Nanobody mutations against the peptide chaperone PqqD

The target is PqqD from a Vulcanimicrobiota bacterium, a peptide chaperone in pyrroloquinoline quinone biosynthesis. The site combines a face built from helices, an adjoining strand and the loops nearby. All structures and outcomes here come from computer prediction, not measurement, and real binding may differ.

Target sequence: MTAPSRPQLGKGVKLRHDRDGGVMLLVPEGALVLNPPAAMALGLVDGKRTLSEIVDAVVERFDVAPDRAADDIGTLLDRLAERGFILPAANEAS

Starting binder, a nanobody of 126 residues: DVQLVESGGGLVQAGGSLRLSCAASGFTFSDYYMYWGRQAPGKGREWVSGIYSDGDYTAYASSVKGRFTISRDNAKNTLYLQMNNLKPEDTALYYCVKQPYDSSTLFGYGYESDYWGQGTQVTVSS

Predicted starting complex, target first:
């Protein structure tokens, strides 16, 4: 997934916040438990923000090295896209 | 079996310091991203600080940035949190966490919940 991509959640995929502060990605197969950094990154996946914008927000919140965050968020989104949970090519389809 | 045992908590005055330790067993500690979380009374769990498996990169919540330092000793299977300039709002149960799915990065997910220690209480008086 590249910096100008505008990822969006796949059909039938949504975030759920529970009362204990946990966050899950609801997928057709079930629920994926997310840690707080993953929850923030996926909460910014809206088809409108670029990957670069998602990375910048995460770096500000979690004070992580920007080049490491970019690599790791890219990997996260690629893995989910392989499963159909992320549509990584919104700008590629346009 | 995964075991995470936190220690080093206690009562400290504002401005003071504490060093937390987490002894890990039951998994290959050096393969996993580890982090500290905390939970204050009446609040949800808060992610505090994490460290990549080899210790090369760290991450901090903005509320602790510049005051807390995470480290790890992979030879001793131990995670540390040095907490300086403590404030009353740092009062919480502090626990270390092992991610079950993505063992090497900050961003963890999976069908299983994270593994949590029992926690060590930190109380900061003003």
């Amino acid at each position: 997934m590249t910096a100008p991509s505008r990822p969006q959640l796949g059909k039938g995929v949504k975030l759920r916040h529970d009362r204990d502060g946990g966050v899950m990605l609801l997928v057709p197969e079930g629920a994926l438990v997310l840690n707080p950094p993953a929850a923030m990154a996926l909460g910014l996946v809206d088809g409108k923000r670029t990957l670069s914008e998602i990375v910048d927000a995460v770096v500000e919140r979690f004070d992580v090295a920007p080049d490491r965050a970019a690599d790791d968020i890219g990997t996260l989104l690629d893995r989910l896209a392989e499963r159909g949970f992320i549509l990584p090519a919104a700008n590629e389809a346009s | 079996d995964v075991q995470l045992v936190e220690s080093g908590g206690g009562l400290v005055q504002a401005g003071g310091s504490l060093r937390l330790s987490c002894a890990a067993s039951g998994f290959t500690f050096s393969d996993y991203y580890m982090y500290w979380g905390r939970q204050a009374p009446g609040k949800g769990r808060e992610w505090v600080s994490g460290i990549y498996s080899d210790g090369d990169y760290t991450a901090y919540a903005s509320s602790v940035k510049g005051r807390f330092t995470i480290s790890r000793d992979n030879a001793k299977n131990t995670l540390y949190l040095q907490m300086n300039n403590l404030k009353p709002e740092d009062t919480a149960l502090y626990y270390c966490v092992k991610q079950p799915y993505d063992s090497s990065t900050l961003f963890g997910y999976g069908y299983e919940s994270d593994y949590w220690g029992q926690g060590t209480q930190v109380t900061v008086s003003s």

Numbering is sequential along each chain and follows no antibody scheme. At the start, the binder's CDR3 loop lies along the target strand around V33 and reaches the helices bearing P37 and L76. CDR2 sits by target R68 and D72, while the framework meets target F62 and D63. Each candidate is made from the baseline, the best design so far, and is compared with it.

The first candidate is Y57S in CDR2, where the tyrosine rests against target A65 and R68. Predicted binding is much stronger, and this becomes the baseline. The serine still touches R68. Elsewhere, binder L106 gains a backbone hydrogen bond to target D72, and binder Y109 loses contact with target L32. In this sequence the smaller side chain may let the loops settle differently, though the contacts hardly explain so large a gain.

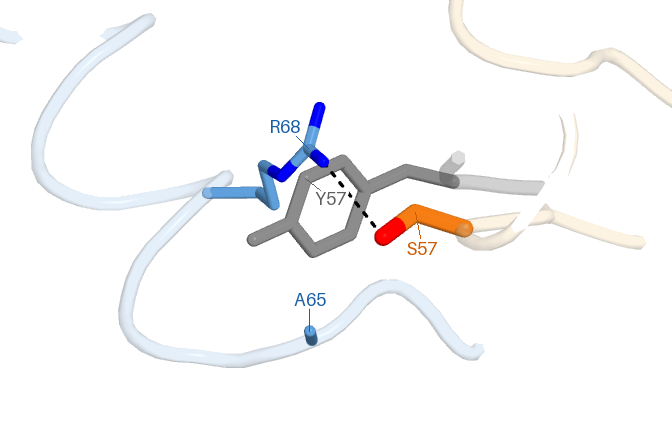
Binder Y57S beside target A65 and R68, with the old side chain gray, the new one orange and target residues blue. Here and below, any dashes link polar atoms that lie close in one sampled model; a bond that most other predictions lack is treated as absent in the text.

F107L changes a CDR3 phenylalanine that sits in a pocket between helices, among target P37, A38, A41, V58, D72, I73 and L76. The mutation is predicted to diminish binding and is dropped. Leucine keeps most of these neighbors but no longer reaches A41 or V58. It is hydrophobic like phenylalanine, but probably too short to fill the pocket.

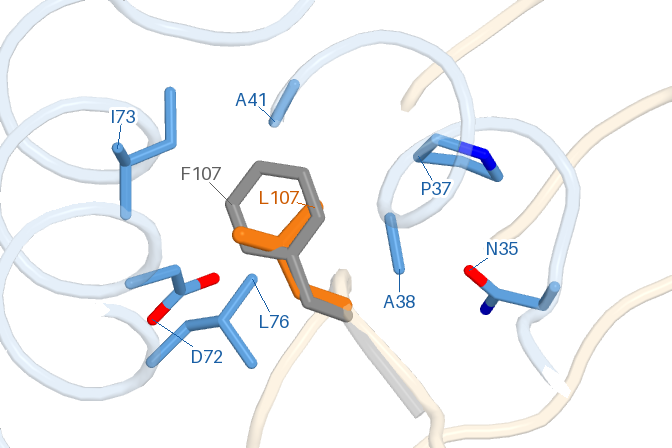
Binder F107L among target P37, A38, A41, D72, I73 and L76.

D102Y and E112Y together replace two acidic CDR3 residues. Binder D102 forms a salt bridge with target R79, while E112 only grazes target V33. This candidate is far inferior by the score, so the baseline stands. Y102 finds no lasting partner, Y112 remains marginal, and the backbone bond from binder L106 to target D72 disappears. Losing the charge pair may contribute, but the effects of the two mutations cannot be separated.

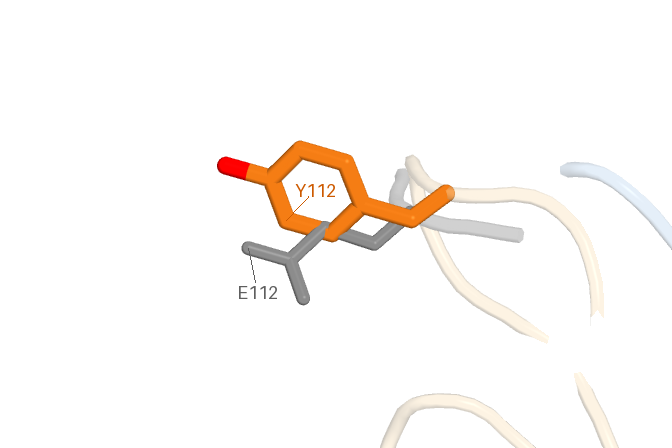
Binder E112Y, with no target residue near enough to draw.

F107Y adds a hydroxyl to the binder ring that contacts target A41, L76 and the rest of the helical pocket. Predicted binding is much weaker, and phenylalanine stays. The tyrosine touches target P37, A38, V58, D72 and I73 but loses A41 and L76, and binder L106 loses its backbone bond to D72. A likely reason is that this largely nonpolar pocket accommodates a hydroxyl poorly.

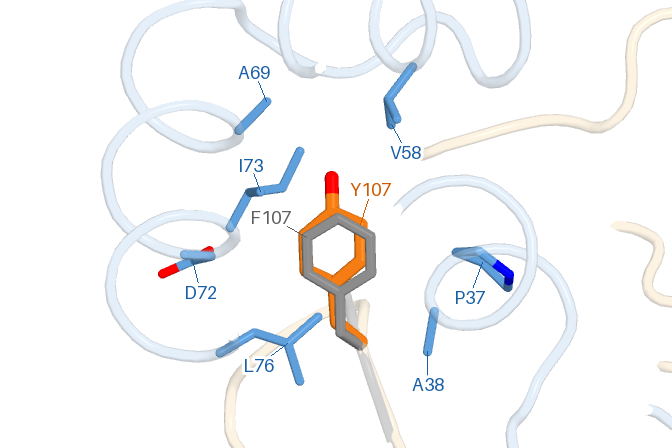
Binder F107Y with target P37, A38, V58, A69, D72, I73 and L76.

The next candidate pairs S53P in CDR2 with L106M in CDR3. S53 has no stable target contact, whereas L106 leans on target P37 and hydrogen bonds through its backbone to N35 and D72. The pair is predicted to boost binding and joins Y57S in the baseline. M106 keeps N35 and P37, gives up the D72 bond and reaches target F62 and V64, while binder Y109 regains target L32. The longer, flexible methionine plausibly covers more hydrophobic surface. P53 makes no steady contact but could stiffen its loop, so neither mutation can take sole credit.

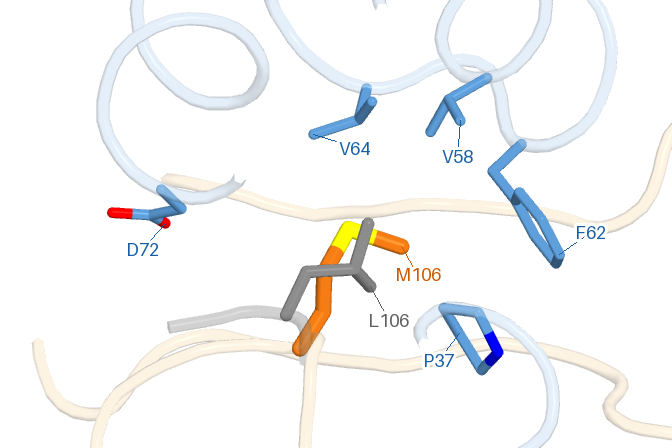
Binder L106M near target P37, V58, F62, V64 and D72.

Y109T alters a CDR3 tyrosine lying across target L32, L76 and L80. The result is inferior by the score and is not kept. Threonine touches target L34 instead, and its short branched side chain seems unable to span the leucine patch as the ring does.

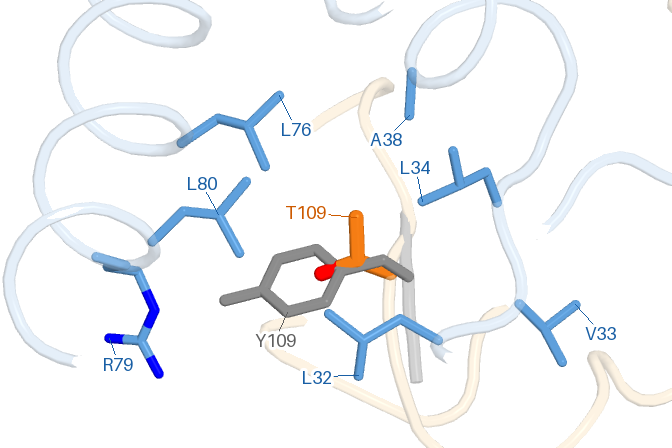
Binder Y109T beside target L32, L34, L76 and L80.

D114S replaces a CDR3 aspartate that only brushes target N35. Predicted binding is essentially unchanged, and the baseline keeps D114. The serine has no persistent contact, and the salt bridge between binder D102 and target R79 is lost. That bridge therefore appears dispensable here, which makes it a doubtful sole explanation for the D102Y and E112Y result.

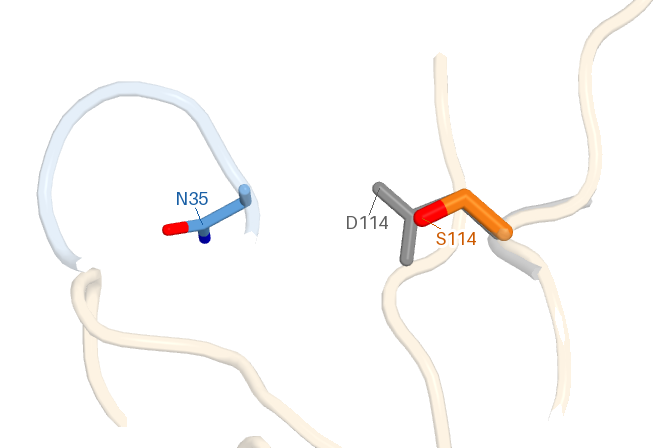
Binder D114S near target N35.

G110R and Y111W change neighboring CDR3 residues along the target strand. G110 makes a backbone-to-backbone hydrogen bond with target V33, and Y111 lies against target A31 and L32. Together they are predicted to diminish binding greatly, and both are discarded. The binder cannot be placed reliably, so its new contacts are unknown. Extra bulk may disturb the strand pairing, but this is only a guess.

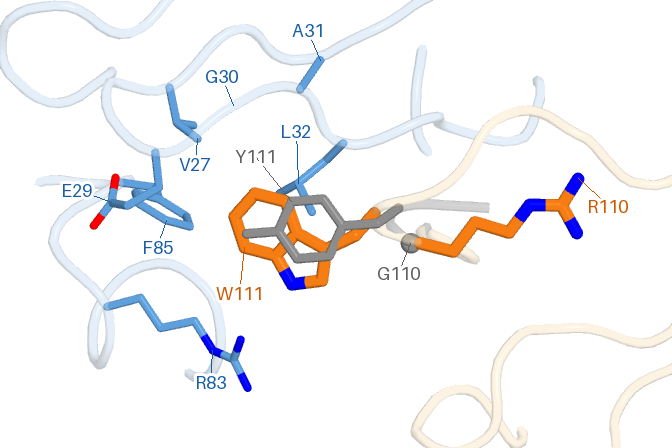
Binder G110R and Y111W with target V27, E29, G30, A31, L32, R83 and F85.

Y33F removes the hydroxyl from a CDR1 tyrosine that has no steady contact with the target. This candidate is superior by the score and becomes the baseline. The phenylalanine makes no steady contact either, so the interface contacts do not explain the gain.

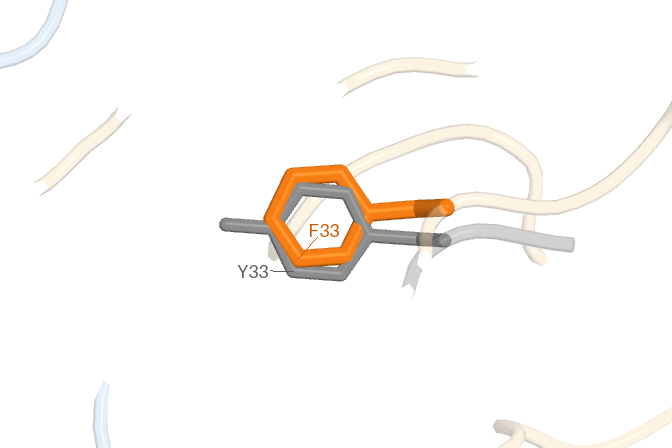
Binder Y33F, with no target residue within drawing distance.

S57Y restores the original CDR2 tyrosine in place of a serine that now hydrogen bonds to target R68. Predicted binding holds about level, and serine is retained. The ring again rests on target A65 and R68. Since Y57S brings a large gain in the starting design, the preference at this position seems to depend on the rest of the binder.

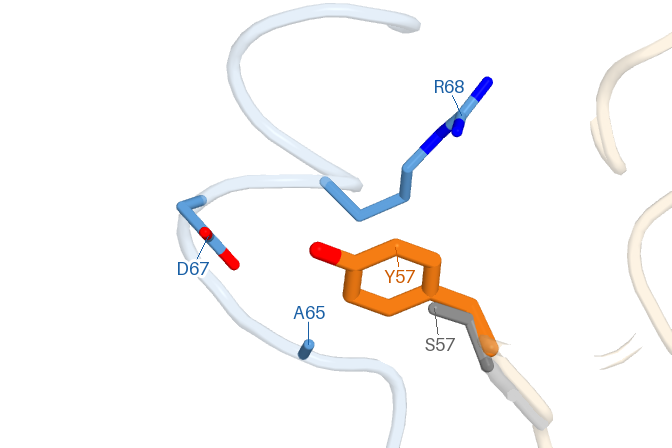
Binder S57Y beside target A65, D67 and R68.

T58W enlarges a CDR2 residue that makes only glancing contact with target D63, V64 and A65. By the score it is roughly a tie, and the baseline is unchanged. Tryptophan skims the same residues, suggesting that its added surface lies mostly outside the interface.

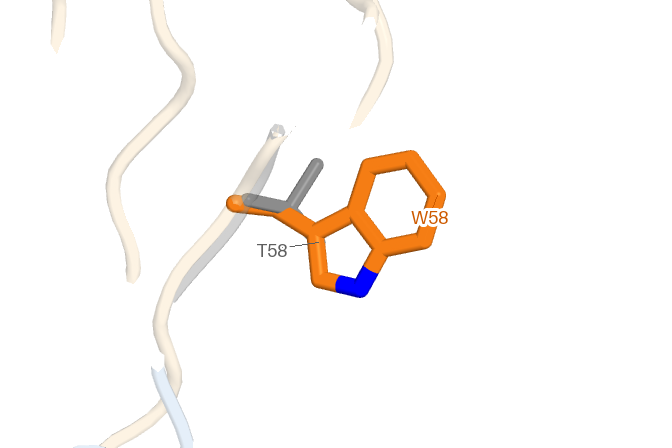
Binder T58W, with no target residue close enough to show.

F107W puts a larger ring where the binder's phenylalanine meets target P37, A38, A41, V58, D72, I73 and L76. Predicted binding is weaker, and the mutation is set aside. Tryptophan picks up target A69 but loses A41 and L76, and binder A59 loses contact with target F62. With leucine and tyrosine also inferior, the pocket appears to favor the size and nonpolar character of phenylalanine.

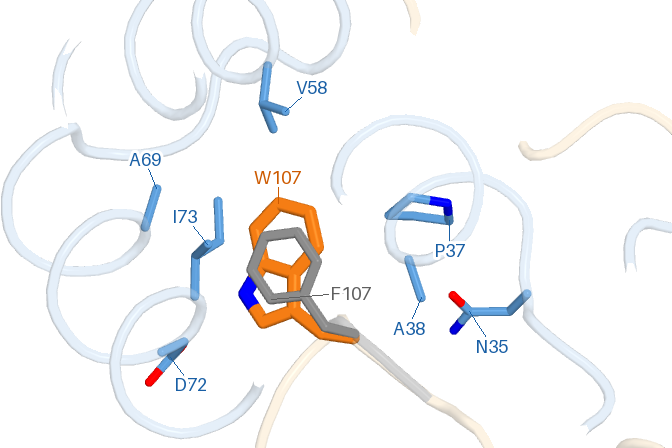
Binder F107W among target P37, A38, V58, A69, D72 and I73.

A59V in CDR2 is combined with G110M in CDR3. The alanine sits against target F62 and V64, and the glycine pairs with the backbone of target V33. The combination is far inferior by the score and is not carried forward. Both new residues keep the old contacts, so those offer no explanation. Crowding at either closely fitted position is possible.

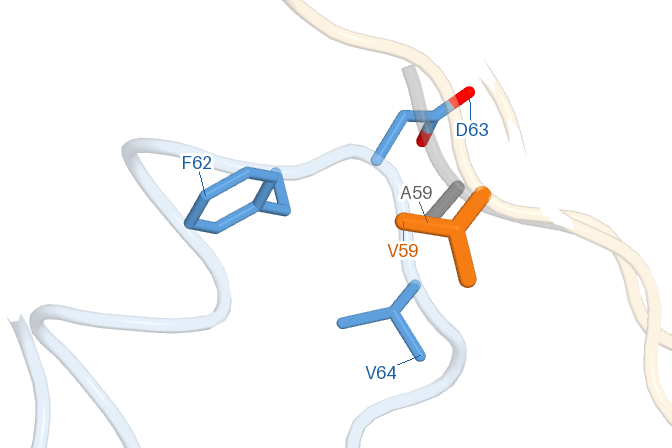
Binder A59V next to target F62, D63 and V64.

Y52F and Y111S change two binder tyrosines. Y52 in CDR2 touches target R68 and hydrogen bonds to D72, while Y111 in CDR3 covers target G30, A31 and L32 and hydrogen bonds to R83. The pair is predicted to diminish binding, so both tyrosines stay. F52 contacts target V64 and R68 but cannot make the D72 bond, and S111 scarcely reaches the strand. Binder M106 gains a backbone bond to target D72, apparently too little to compensate. Either the missing hydroxyl or the missing ring could be responsible.

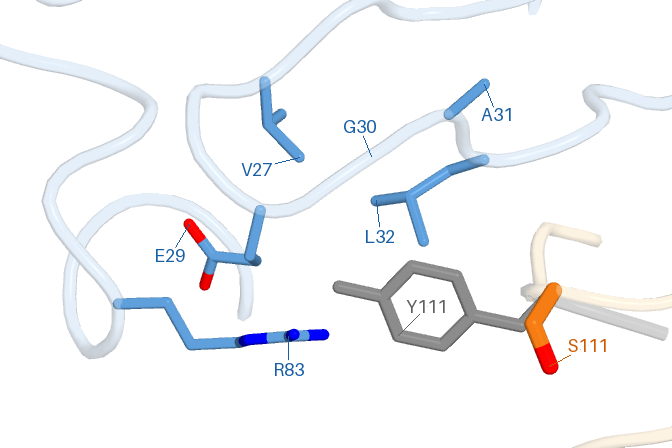
Binder Y111S with target V27, E29, G30, A31, L32 and R83.

Y101R introduces a positive charge at a CDR3 position with no lasting target contact. Predicted binding is stronger, and the mutation enters the baseline. Arginine also has no steady partner on the target, leaving the gain unexplained by direct contacts.

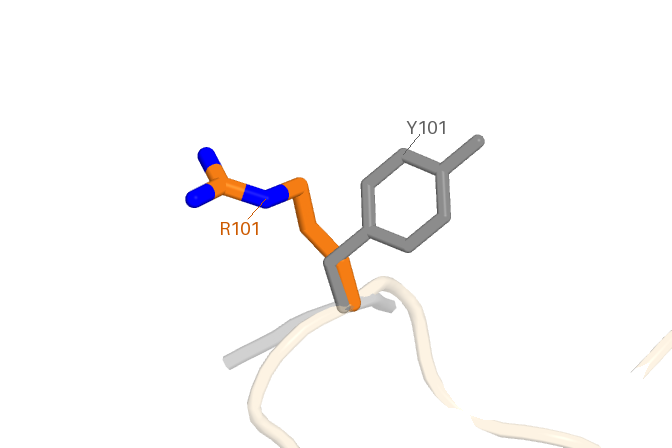
Binder Y101R, with no target residue near enough to appear.

D102P and Y109T are made together in CDR3. In this baseline D102 has no stable target contact, and Y109 lies on target L76 and L80. The candidate is inferior by the score and is dropped. Proline finds no steady partner, threonine touches target L34, and binder Q99 loses its hydrogen bond to target N35. Uncovering the leucines probably contributes, although the proline's share is unknown.

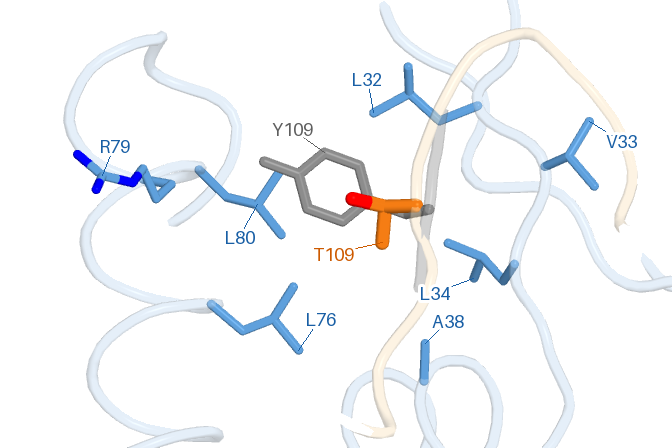
Binder Y109T, made alongside D102P, near target L32, L34, L76 and L80.

Y109T is then made alone on the same baseline, again removing the ring from target L76 and L80. Predicted binding is weaker, and tyrosine remains. Threonine once more contacts only target L34. The loss thus needs no help from the proline, which supports the idea that this patch favors a broad hydrophobic side chain.

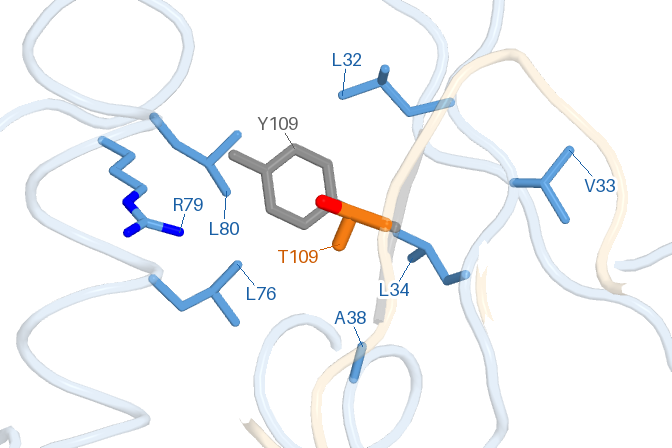
Binder Y109T with target L32, L34, L76, R79 and L80.

G110R by itself replaces the CDR3 glycine that bonds to the backbone of target V33. It is predicted to diminish binding and is not adopted. The V33 bond survives, and binder Y60 gains a backbone bond to target D63, so lost contacts do not account for the result. Every candidate that puts a side chain at binder position 110 is inferior, suggesting that glycine's small size or backbone freedom suits the strand pairing.

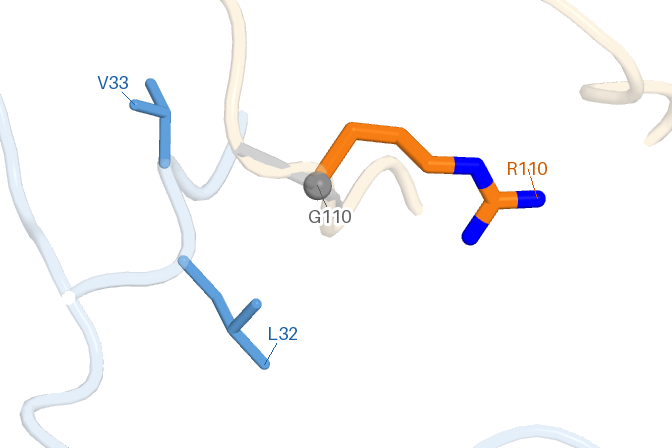
Binder G110R beside target L32 and V33.

The best design is the baseline carrying Y33F, S53P, Y57S, Y101R and L106M. Its predicted binding is much stronger than that of the starting nanobody, and its interface is modelled with confidence.

Final sequence: DVQLVESGGGLVQAGGSLRLSCAASGFTFSDYFMYWGRQAPGKGREWVSGIYPDGDSTAYASSVKGRFTISRDNAKNTLYLQMNNLKPEDTALYYCVKQPRDSSTMFGYGYESDYWGQGTQVTVSS

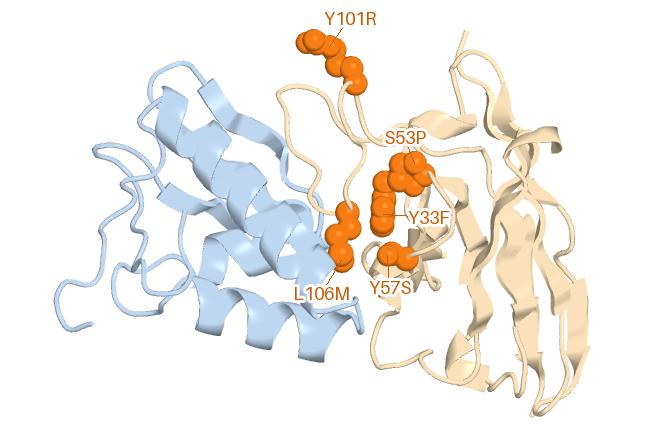
The final complex, with the target pale blue, the binder pale orange and side chains that differ from the start as orange spheres.

Against this target, the predictions favor a CDR3 that combines hydrophobic fit with backbone hydrogen bonds. Phenylalanine at binder position 107 fills the pocket between the helices, and tyrosine at 109 covers target L76 and L80. Methionine at 106, favored together with proline at 53, extends to target F62 and V64. The backbones of binder M106 and G108 bond to target N35, as does Q99. Binder G110 pairs with target V33, and Y111 lies over target A31 and L32.

Around that core, the favored design has polar groups on binder Y52 and S57 for target D72 and R68, and a small A59 against target F62 and V64. Framework W47, Y60 and K65 add packing, a backbone bond and a salt bridge around target F62 and D63, though no candidate tests them. Binder F33 and R101 are preferred for reasons the contacts do not reveal. The predictions disfavor a smaller, larger or more polar residue at binder position 107, threonine at 109, bulk at 110, and the joint loss of the Y52 hydroxyl and the Y111 ring. The changes tried at the marginal binder positions 58 and 114 bring no predicted benefit.